# Building a Minibinder for ParE: A Residue-by-Residue Workshop

The target is the plasmid stabilization system protein ParE from Chromatiaceae, shown here as what may be one domain of it. ParE proteins are best known as the toxin half of bacterial toxin-antitoxin pairs.

Target sequence: MVNAKKRYRLTADAAQDLLNIARYSVKTWGVAQSRAYAAELEETFVSLVDELLPAKPFSESLPDIMVWHNRFHSVYYTYETNEKGIAIIAVLHHKRDSHQTIANRLP

The binder is a 93-residue minibinder, a small helical protein.

Starting binder sequence: MDEEIDFKQLMEFIMEIYKAVEEMPEDEEEVEKLSEEFLKMVLDKFVENKFITIQELFDIAEEFNKKTDGKDKEFYEHLLSLVKFIEKIKKNQ

Modelled complex:
């Protein structure tokens, strides 16, 4: 019996974050380096699904939200209910104050 | 023709659109607005279904051509060219 593969999904807000990142990165670094960074981001998402990275709880007030800091962006996610995997909630630049942003994205 | 686009292919498509926008400076504000609207529709479908198909990319591009009454024909032709390029790459995999 083959076990179901853990998966990540993007929320609409996280997808918009990636669109913003793509726009900035193409303008700033060009397509080739941007392509490499997008691949790095997906590798990060897969590693978070597989629990291969030491991500931490984001805050006590939002206890279901996990965070991992990559090279330029912080990846915020939560575990899927009744499914194997994670939902990517946000991908935000390190220097942004994120608490209100993340709180506003939650149900 | 109903090939599914994965994350890598979608990001490549998005980045090529932004590259094309950079290459059309005299209409930059309008082209950026159109590209953002188009890409939001693409991303909404991808998020909803966890994938998007090449036919859906064509359908969204056609919708935008009708919506703009053909005013941005150069932009529309770029979109079609990129969708056809991804379709060709997908069939070769």
């Amino acid at each position: 019996m083959v076990n179901a593969k853990k998966r990540y999904r993007l929320t609409a807000d996280a997808a918009q974050d990636l669109l913003n990142i793509a726009r900035y990165s193409v303008k700033t670094w060009g397509v080739a380096q941007s392509r490499a960074y997008a691949a790095e981001l997906e590798e990060t998402f897969v590693s978070l699904v597989d629990e291969l990275l030491p991500a931490k709880p984001f805050s006590e007030s939002l206890p279901d939200i996990m965070v991992w800091h990559n090279r330029f962006h912080s990846v915020y996610y939560t575990y899927e209910t009744n499914e194997k995997g994670i939902a990517i909630i946000a991908v935000l630049h390190h220097k942004r104050d994120s608490h209100q942003t993340i709180a506003n994205r939650l149900p | 023709m109903d090939e599914e686009i994965d994350f890598k292919q979608l990001m490549e498509f998005i980045m090529e659109i932004y590259k094309a926008v950079e290459e059309m400076p005299e209409d930059e504000e309008e082209v950026e607005k159109l590209s953002e609207e188009f890409l939001k529709m693409v991303l909404d479908k991808f998020v909803e279904n966890k994938f998007i198909t090449i036919q859906e990319l064509f359908d969204i591009a056609e919708e935008f051509n009708k919506k703009t009454d053909g005013k941005d024909k150069e932009f529309y032709e770029h979109l079609l060219s990129l969708v056809k390029f991804i379709e060709k790459i997908k069939k070769n995999q």

The site is mostly helical. Target residues Leu18, Leu19, Ala22, Val26 and Val31 offer greasy surface, while Arg23, Arg35 and Glu42 bring charge. Target strand residues Tyr8, Arg9 and Leu10 form one edge. The binder covers this site with its helices 1 and 2 and the loop that follows.

Structures and outcomes alike are computed, not measured: a structure prediction model's confidence in the interface stands in for the effect of each sequence change.

Each design below starts from the baseline, the best design so far. A design predicted to bind better becomes the new baseline with all its replacements; otherwise the baseline stays as it is. Try guessing before reading each answer.

## Design 1: M15I

Binder Met15 sits in helix 1, against target Ala22, Val26, Ser34 and Arg35. Does M15I leave the target bound more firmly than the baseline does?

Prediction: Yes, more firmly. Ile15 keeps Val26, Ser34 and Arg35, gives up Ala22 and reaches Val31. Nearby, binder Glu12 loses its salt bridge with target Arg35. A likely reason for the gain is that a compact, branched, greasy side chain suits the two valines. Ile15 joins the baseline.

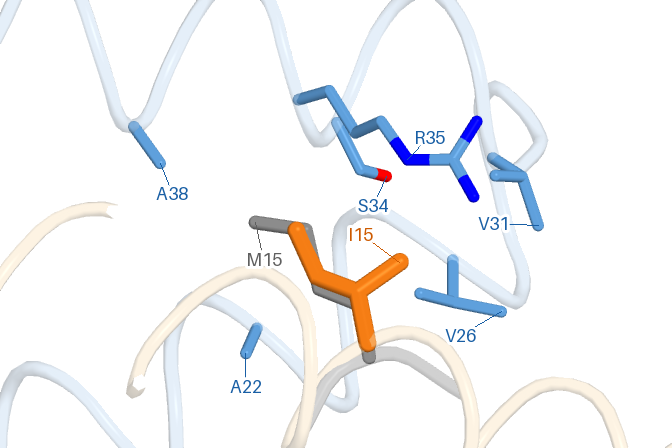
M15I in close-up, old side chain gray, new one orange, with target residues Ala22, Val26, Val31, Ser34, Arg35 and Ala38 in blue. In every panel, a dashed line is a polar contact in that particular model; the description keeps to bonds found in a majority of the models.

## Design 2: F7Y, E16R, E32L and E36A

In helix 1, binder Phe7 lies against target Leu10, Leu18, Glu42 and Phe45, and Glu16 pairs with target Arg35. In helix 2, Glu32 grazes target Arg23 and Glu36 forms a salt bridge with it. Are these four replacements together a gain or a loss for binding?

Prediction: Seemingly neither; a wash. Tyr7 hydrogen-bonds to the backbone of target Ala38 and touches Ala38 and Glu42, but leaves the leucines. Arg16 puts like charge near Arg35, Leu32 rests on Arg23, and Ala36 touches nothing steadily. Glu12 regains its salt bridge with Arg35, while Lys50 lets go of Arg9. Gains and losses probably offset each other, and no single replacement can be judged.

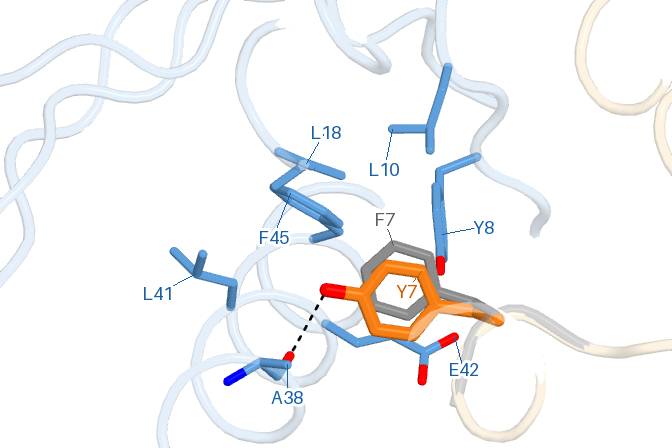
F7Y in close-up, with target residues Tyr8, Leu10, Leu18, Ala38, Leu41, Glu42 and Phe45.

## Design 3: Y18F, E32D, L43A and N49K

Binder Tyr18, in helix 1, covers target Leu19, Ala22, Arg23 and Val26. In helix 2, Leu43 sits on target Ala15 and Leu19, Glu32 only brushes Arg23, and Asn49 has no steady contact. How would this set change the interaction with the target?

Prediction: It likely wouldn't change it. Phe18 keeps Ala22, Arg23 and Val26 but not Leu19. Ala43 has only a faint hold on Ala15 and Leu19, and neither Asp32 nor Lys49 finds a steady partner. The thinner contacts would suggest a loss, so they don't explain why the prediction holds level.

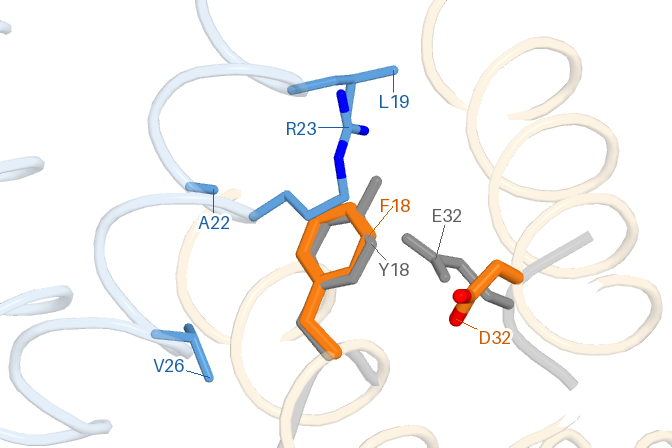
Y18F and E32D in close-up, with target residues Leu19, Ala22, Arg23 and Val26.

## Design 4: K50P

Binder Lys50 sits in the loop after helix 2 and lies along target Arg9. What does K50P do to the interaction with the target?

Prediction: It loosens the interaction. Pro50 makes no steady contact with the target. As this is a single replacement, the loss belongs to it; the likely cause is that proline's short, rigid ring cannot replace the reach of the longer side chain.

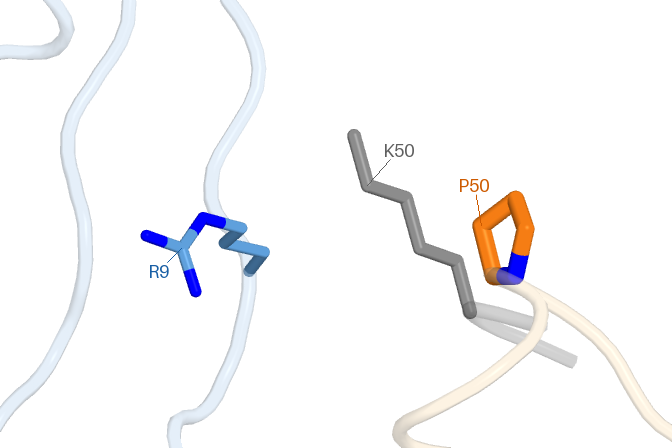
K50P in close-up, with target residue Arg9.

## Design 5: F7I and E36Y

Binder Phe7 still rests on target Leu10, Leu18, Glu42 and Phe45, and binder Glu36 still pairs with target Arg23. In what direction, if any, would F7I with E36Y move binding?

Prediction: Downward. Ile7 holds Leu10, Leu18 and Glu42 and adds Tyr8, but loses Phe45. Tyr36 hydrogen-bonds to target Gln16 and also touches Leu19 and Arg23. Binder Glu4 and Asp6 form salt bridges with target Lys6 and Lys5, Lys8 meets Glu42, and Tyr18 drops Ala22. One possible reason is the loss of the ring-to-ring contact with Phe45, but the two replacements can't be separated.

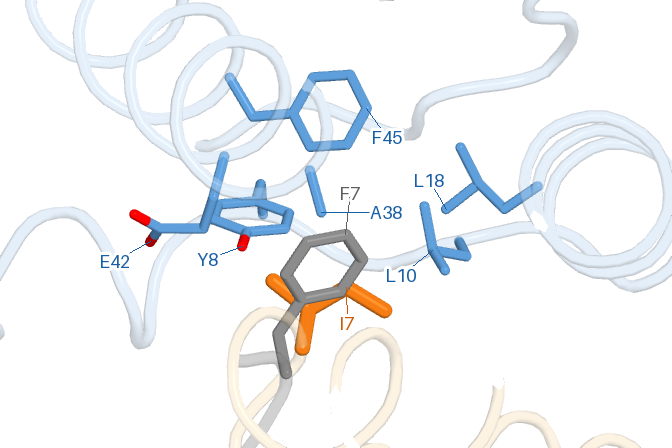
F7I in close-up, with target residues Tyr8, Leu10, Leu18, Ala38, Glu42 and Phe45.

## Design 6: Y18H

Binder Tyr18 covers target Leu19, Ala22, Arg23 and Val26. Does the binder attach to the target better than before once Tyr18 becomes histidine?

Prediction: No, it attaches less well. His18 keeps Ala22, Arg23 and Val26 but loses Leu19. Farther off, Lys50 swaps its contact with target Arg9 for a salt bridge with target Glu83. Histidine's smaller, more polar ring is probably a poorer cover for this largely greasy patch.

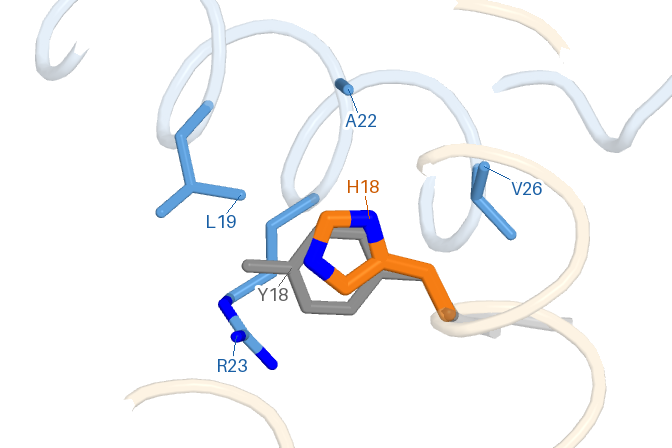
Y18H in close-up, with target residues Leu19, Ala22, Arg23 and Val26.

## Design 7: L39I

Binder Leu39, in the middle of helix 2, sits on target Leu19. Would L39I hold the target more firmly than the baseline does?

Prediction: No, less firmly. Ile39 still touches Leu19, but its neighbors suffer: binder Tyr18 loses Leu19, and Val47 loses Thr11 and Ala12. Leucine and isoleucine are equally greasy, so the difference probably lies in shape, with the branch nearer the backbone fitting less well here.

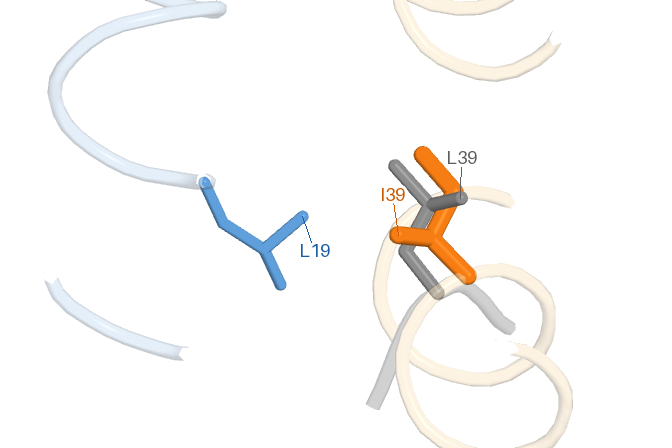
L39I in close-up, with target residue Leu19.

## Design 8: F7I and E12W

Binder Phe7 fills the patch formed by target Leu10, Leu18, Glu42 and Phe45. Binder Glu12, one helix 1 turn before Glu16, comes only loosely near target Arg35. Is this pair a gain or a loss?

Prediction: Seemingly neither. Ile7 keeps all four of Phe7's partners this time. Trp12 lies on Arg35 and its side chain hydrogen-bonds to that residue's backbone. Binder Glu4 and Asp6 pair with target Lys6 and Lys5, though Asp6 also comes near the like-charged Glu42. Ile14 loses Leu19 and Tyr18 loses Ala22. The new contacts near Arg35 may pay for those losses, but the pair can't be split.

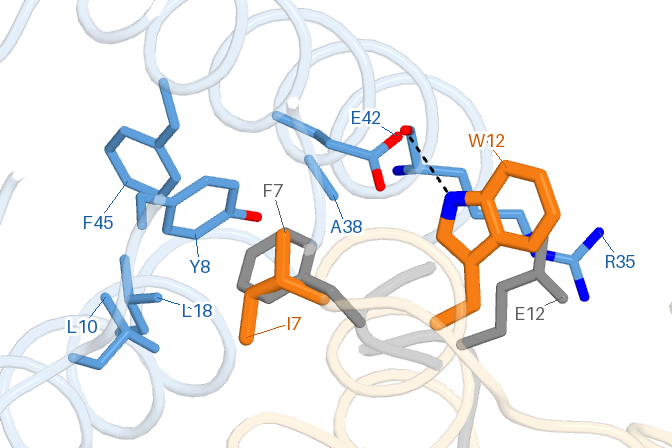
F7I and E12W in close-up, with target residues Tyr8, Leu10, Leu18, Arg35, Ala38, Glu42 and Phe45.

## Design 9: E32L

Binder Glu32, near the start of helix 2, has only a slight contact with target Arg23. How would E32L, on its own, change the interaction?

Prediction: It likely wouldn't change it. Leu32 rests on Arg23, and neighboring Glu36 now touches Arg23 as well. Leucine offers more greasy contact but gives up a negative charge beside a positive one, a trade that may come out even.

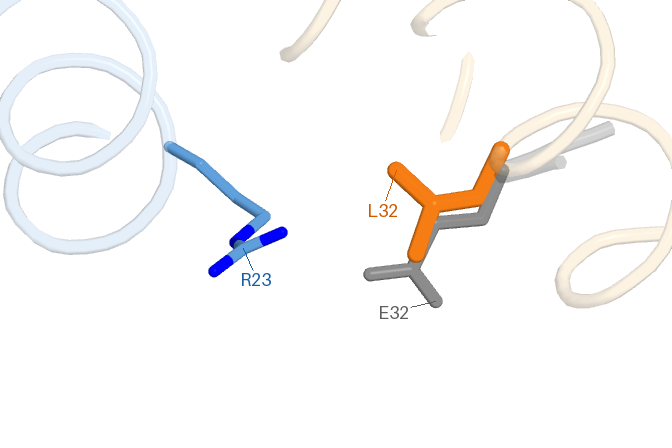
E32L in close-up, with target residue Arg23.

## Design 10: F7A and E12Y

Binder Phe7 is again at target Leu10, Leu18, Glu42 and Phe45, with Glu12 loosely near Arg35. What does F7A with E12Y do to the interaction?

Prediction: It loosens the interaction. Ala7 touches only Tyr8 and Phe45, and its backbone hydrogen-bonds to Tyr8. Tyr12 covers Arg35 and Ala38. Binder Lys8 reaches Ala39 and Glu42, Asp6 sits near like-charged Glu42, and Tyr18 loses Ala22. Alanine is probably too small to fill Phe7's place, though E12Y could share the blame.

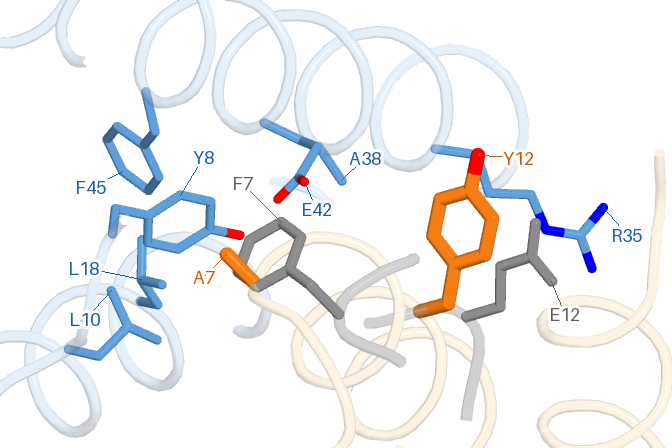
F7A and E12Y in close-up, with target residues Tyr8, Leu10, Leu18, Arg35, Ala38, Glu42 and Phe45.

## Design 11: V47A

Binder Val47, near the end of helix 2, rests on target Thr11 and Ala12. Which way, if any, would V47A move binding?

Prediction: Downward. Ala47 has only faint contact with Leu10, Thr11 and Ala12, while Glu36 gains a contact with Arg23. The likely reason is size: alanine leaves less greasy surface against the target.

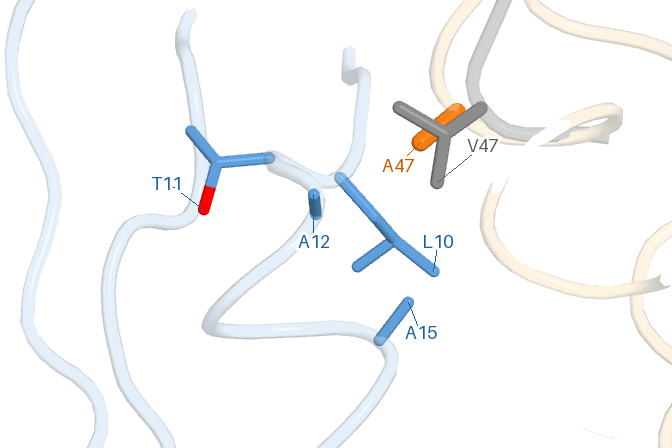
V47A in close-up, with target residues Leu10, Thr11, Ala12 and Ala15.

## Design 12: E22Q

Binder Glu22, toward the end of helix 1, lies against target Lys27. Does E22Q help the binder attach better than before?

Prediction: No, about as before. Gln22 leaves Lys27 and settles on Val26 instead. Glutamine is nearly the same size but uncharged, and with no salt bridge here in the baseline, there is probably little to lose.

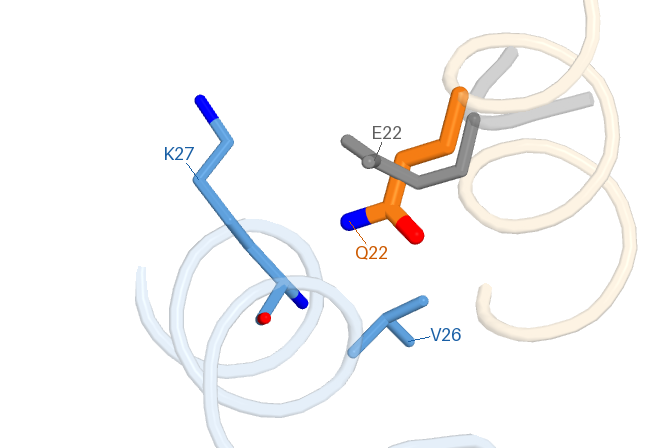
E22Q in close-up, with target residues Val26 and Lys27.

## Design 13: E32D and K50Y

Binder Glu32 skims target Arg23, and Lys50 lies along target Arg9. Do E32D and K50Y together bind the target more firmly than the baseline?

Prediction: No, less firmly. Yet Asp32 gains a salt bridge with Arg23, and Tyr50 keeps the contact with Arg9. The contacts therefore don't explain the loss, and the pair leaves open which replacement is responsible.

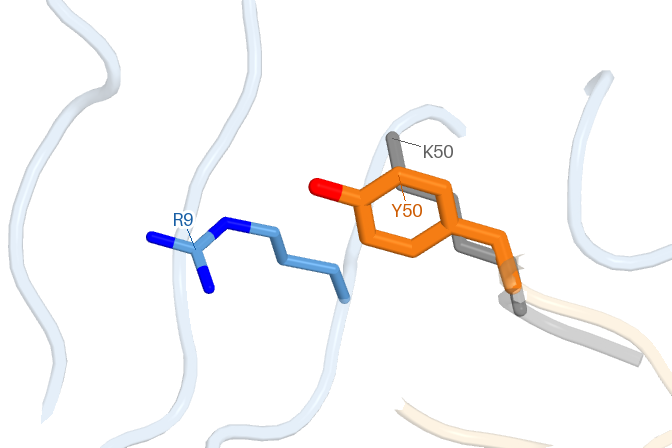
K50Y in close-up, with target residue Arg9.

## Design 14: E12V, E36K, L43G and F46L

Binder Glu12 is loosely near target Arg35, Glu36 pairs with Arg23, Leu43 sits on Ala15 and Leu19, and Phe46 skims Leu10. Is this set a gain or a loss for binding?

Prediction: Seemingly a large loss. The model no longer places the binder reliably, so there are no new contacts to read. Losing Leu43's side chain and reversing the charge opposite Arg23 are both plausible contributors, but neither is isolated.

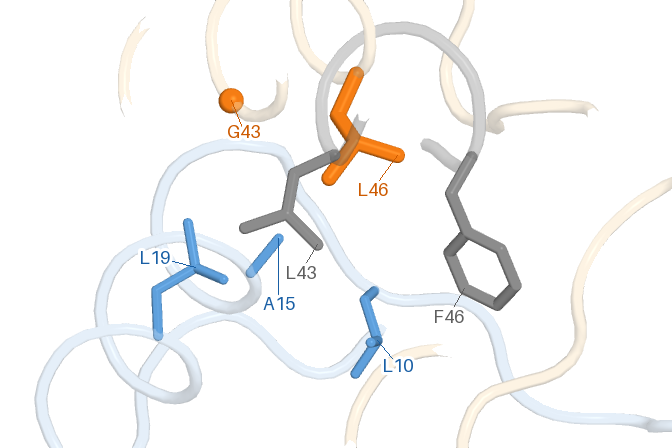
L43G and F46L in close-up, with target residues Leu10, Ala15 and Leu19.

## Design 15: F7A, I14V, I15L and Y18S

All four residues line the helix 1 face. Binder Phe7 meets target Leu10, Leu18, Glu42 and Phe45; Ile14 meets Leu19; Ile15 meets Val26, Val31, Ser34 and Arg35; Tyr18 meets Leu19, Ala22, Arg23 and Val26. How would changing them all affect the interaction?

Prediction: It would weaken it greatly. Again the predicted placement is too uncertain to yield contacts. Two aromatic rings vanish at once, which probably strips away much of the greasy cover, but the share of each replacement is unknown.

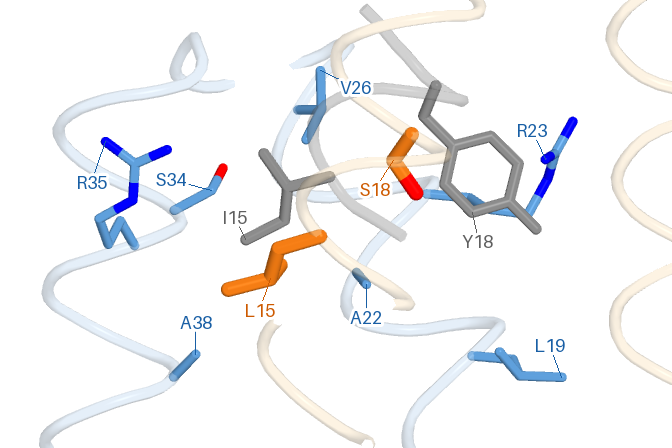
I15L and Y18S in close-up, with target residues Leu19, Ala22, Arg23, Val26, Ser34, Arg35 and Ala38.

## Design 16: F7E and I14T

Binder Phe7 occupies its patch of target Leu10, Leu18, Glu42 and Phe45, and Ile14 touches target Leu19. What does F7E with I14T do to the interaction?

Prediction: It loosens it severely. The binder shifts on the target. Glu7 keeps only Leu10, while Thr14 touches Leu19 and Ala22. Lys8, Met11 and Leu43 pick up Glu42, Ala22 and Gln16, but Tyr18 loses Leu19 and Ala22, and Leu39 loses Leu19. A negative charge probably suits a greasy patch beside Glu42 poorly, though I14T may contribute.

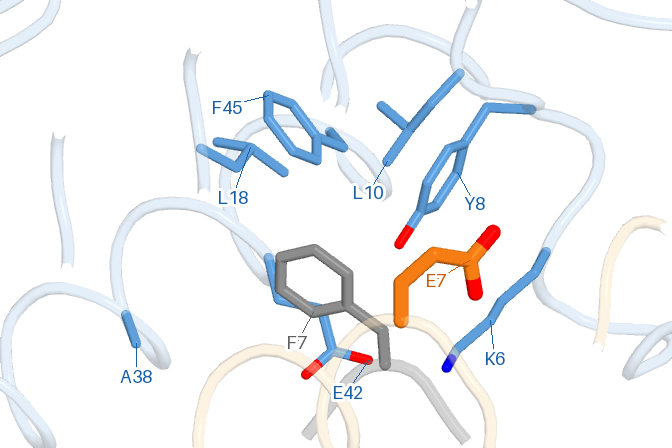
F7E in close-up, with target residues Lys6, Tyr8, Leu10, Leu18, Ala38, Glu42 and Phe45.

## Design 17: M11W, Y18A, E32Q and V47F

Binder Met11, in helix 1, touches target Ala38. Tyr18 covers Leu19, Ala22, Arg23 and Val26, Glu32 grazes Arg23, and Val47 rests on Thr11 and Ala12. In what direction would this set move binding?

Prediction: Sharply downward. No reliable placement emerges, so the contacts can't say why. Losing the ring at position 18 and crowding from the larger side chains at 11 and 47 are possible causes, not separable here.

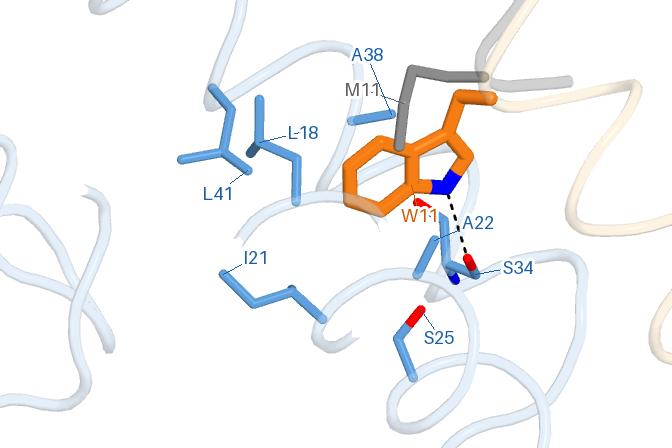
M11W in close-up, with target residues Leu18, Ile21, Ala22, Ser25, Ser34, Ala38 and Leu41.

## Design 18: Y18F and E36F

Binder Tyr18 covers target Leu19, Ala22, Arg23 and Val26, and binder Glu36 holds target Arg23 by a salt bridge. With both residues changed to phenylalanine, does the binder attach better than before?

Prediction: Yes, it attaches better. Phe18 keeps all four of Tyr18's partners. Phe36 gives up the salt bridge but covers Leu19 and Arg23, while binder Glu22 and Glu28 now form salt bridges with Arg23. The pair probably adds greasy contact while Arg23 stays paired with acids. Which replacement matters more is not shown; both enter the baseline.

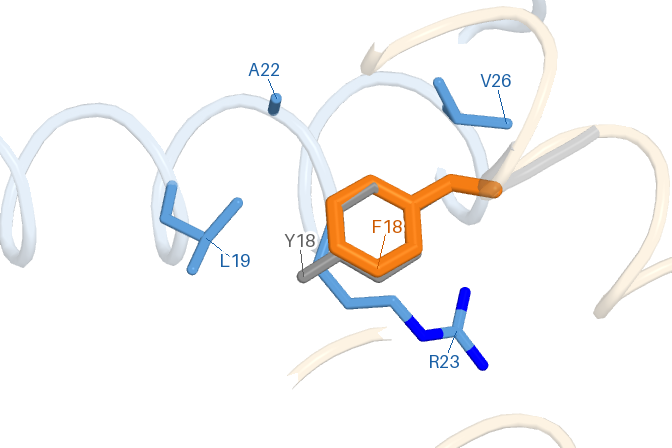
Y18F in close-up, with target residues Leu19, Ala22, Arg23 and Val26.

## Design 19: I14V, E16D, K50Q and I86H

Binder Ile14 touches target Leu19, and Glu16 pairs with target Arg35. Lys50 now only skims target Arg7 and Arg9, and Ile86, in helix 4, has no steady contact. Does this set hold the target more firmly than the baseline?

Prediction: Yes, more firmly. Val14 keeps Leu19 and Asp16 keeps the salt bridge with Arg35. Gln50 lies on Arg9, and its side chain hydrogen-bonds to the backbone of Leu10. Glu12 now touches Arg35, Val47 loses Thr11, and His86 still touches nothing. Swapping a positive side chain near two arginines for a neutral one that hydrogen-bonds is a likely source of the gain, but the set was not split. All four replacements are kept.

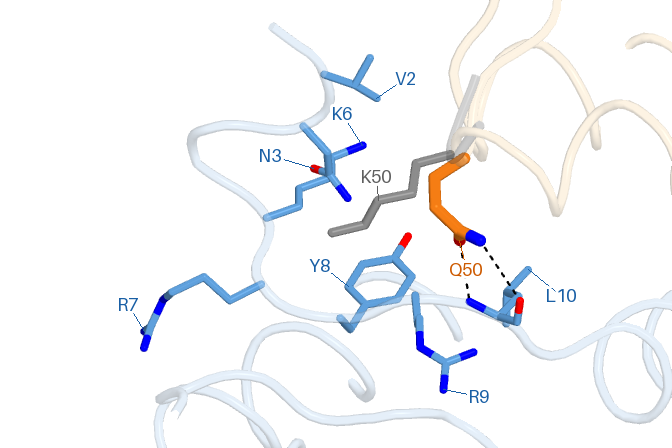
K50Q in close-up, with target residues Val2, Asn3, Lys6, Arg7, Tyr8, Arg9 and Leu10.

## The final design

The last baseline is the best design overall. It carries M15I, Y18F, E36F, I14V, E16D, K50Q and I86H, and is predicted to bind far better than the starting binder.

Final binder sequence: MDEEIDFKQLMEFVIDIFKAVEEMPEDEEEVEKLSFEFLKMVLDKFVENQFITIQELFDIAEEFNKKTDGKDKEFYEHLLSLVKFHEKIKKNQ

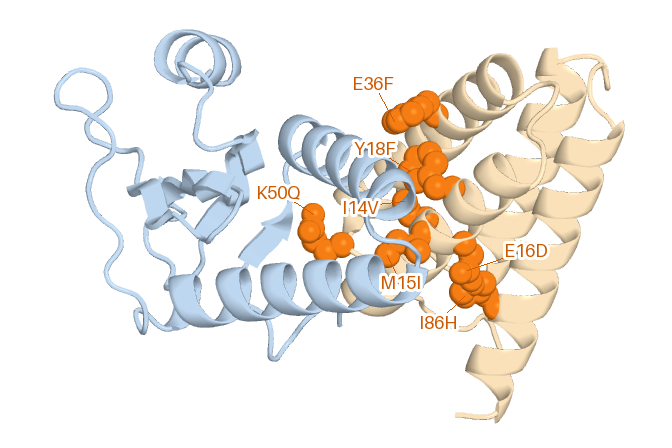
The whole final complex, target pale blue and binder pale orange, with side chains that differ from the start as orange spheres.

## What this target wants from a binder

The predictions favor a greasy face on helix 1. Position 15 does better with isoleucine than methionine against target Val26 and Val31. Position 18 favors a large, greasy aromatic ring over Leu19, Ala22 and Val26; histidine alone is a loss, and sets that remove the ring fare very badly. Phenylalanine stays at position 7, where no replacement improves matters, though isoleucine and tyrosine each appear in a set that holds level. Glutamate there looks risky.

On helix 2, leucine at 39 and valine at 47 outdo isoleucine and alanine respectively. Leucine at 43 stays in the final design, but the evidence is mixed: a set with alanine there holds level, while one with glycine fails. Phenylalanine at 36 appears in a winning pair, over Leu19 and Arg23.

Charge matters around the greasy core. Acids at 16, 22, 28 and 32 face target Arg35 or Arg23 in the final model, although 22 and 32 tolerate single uncharged replacements in an earlier baseline. In the loop, position 50 favors a side chain that can reach Arg9 and the backbone of Leu10. Glutamine does both within a winning set, proline does neither and loses, and tyrosine appears in a losing pair.

What to avoid, then, is shrinking the aromatic positions, placing negative charge beside Glu42, or putting proline at position 50. These are lessons about predictions; whether any of these designs really binds ParE remains to be tested.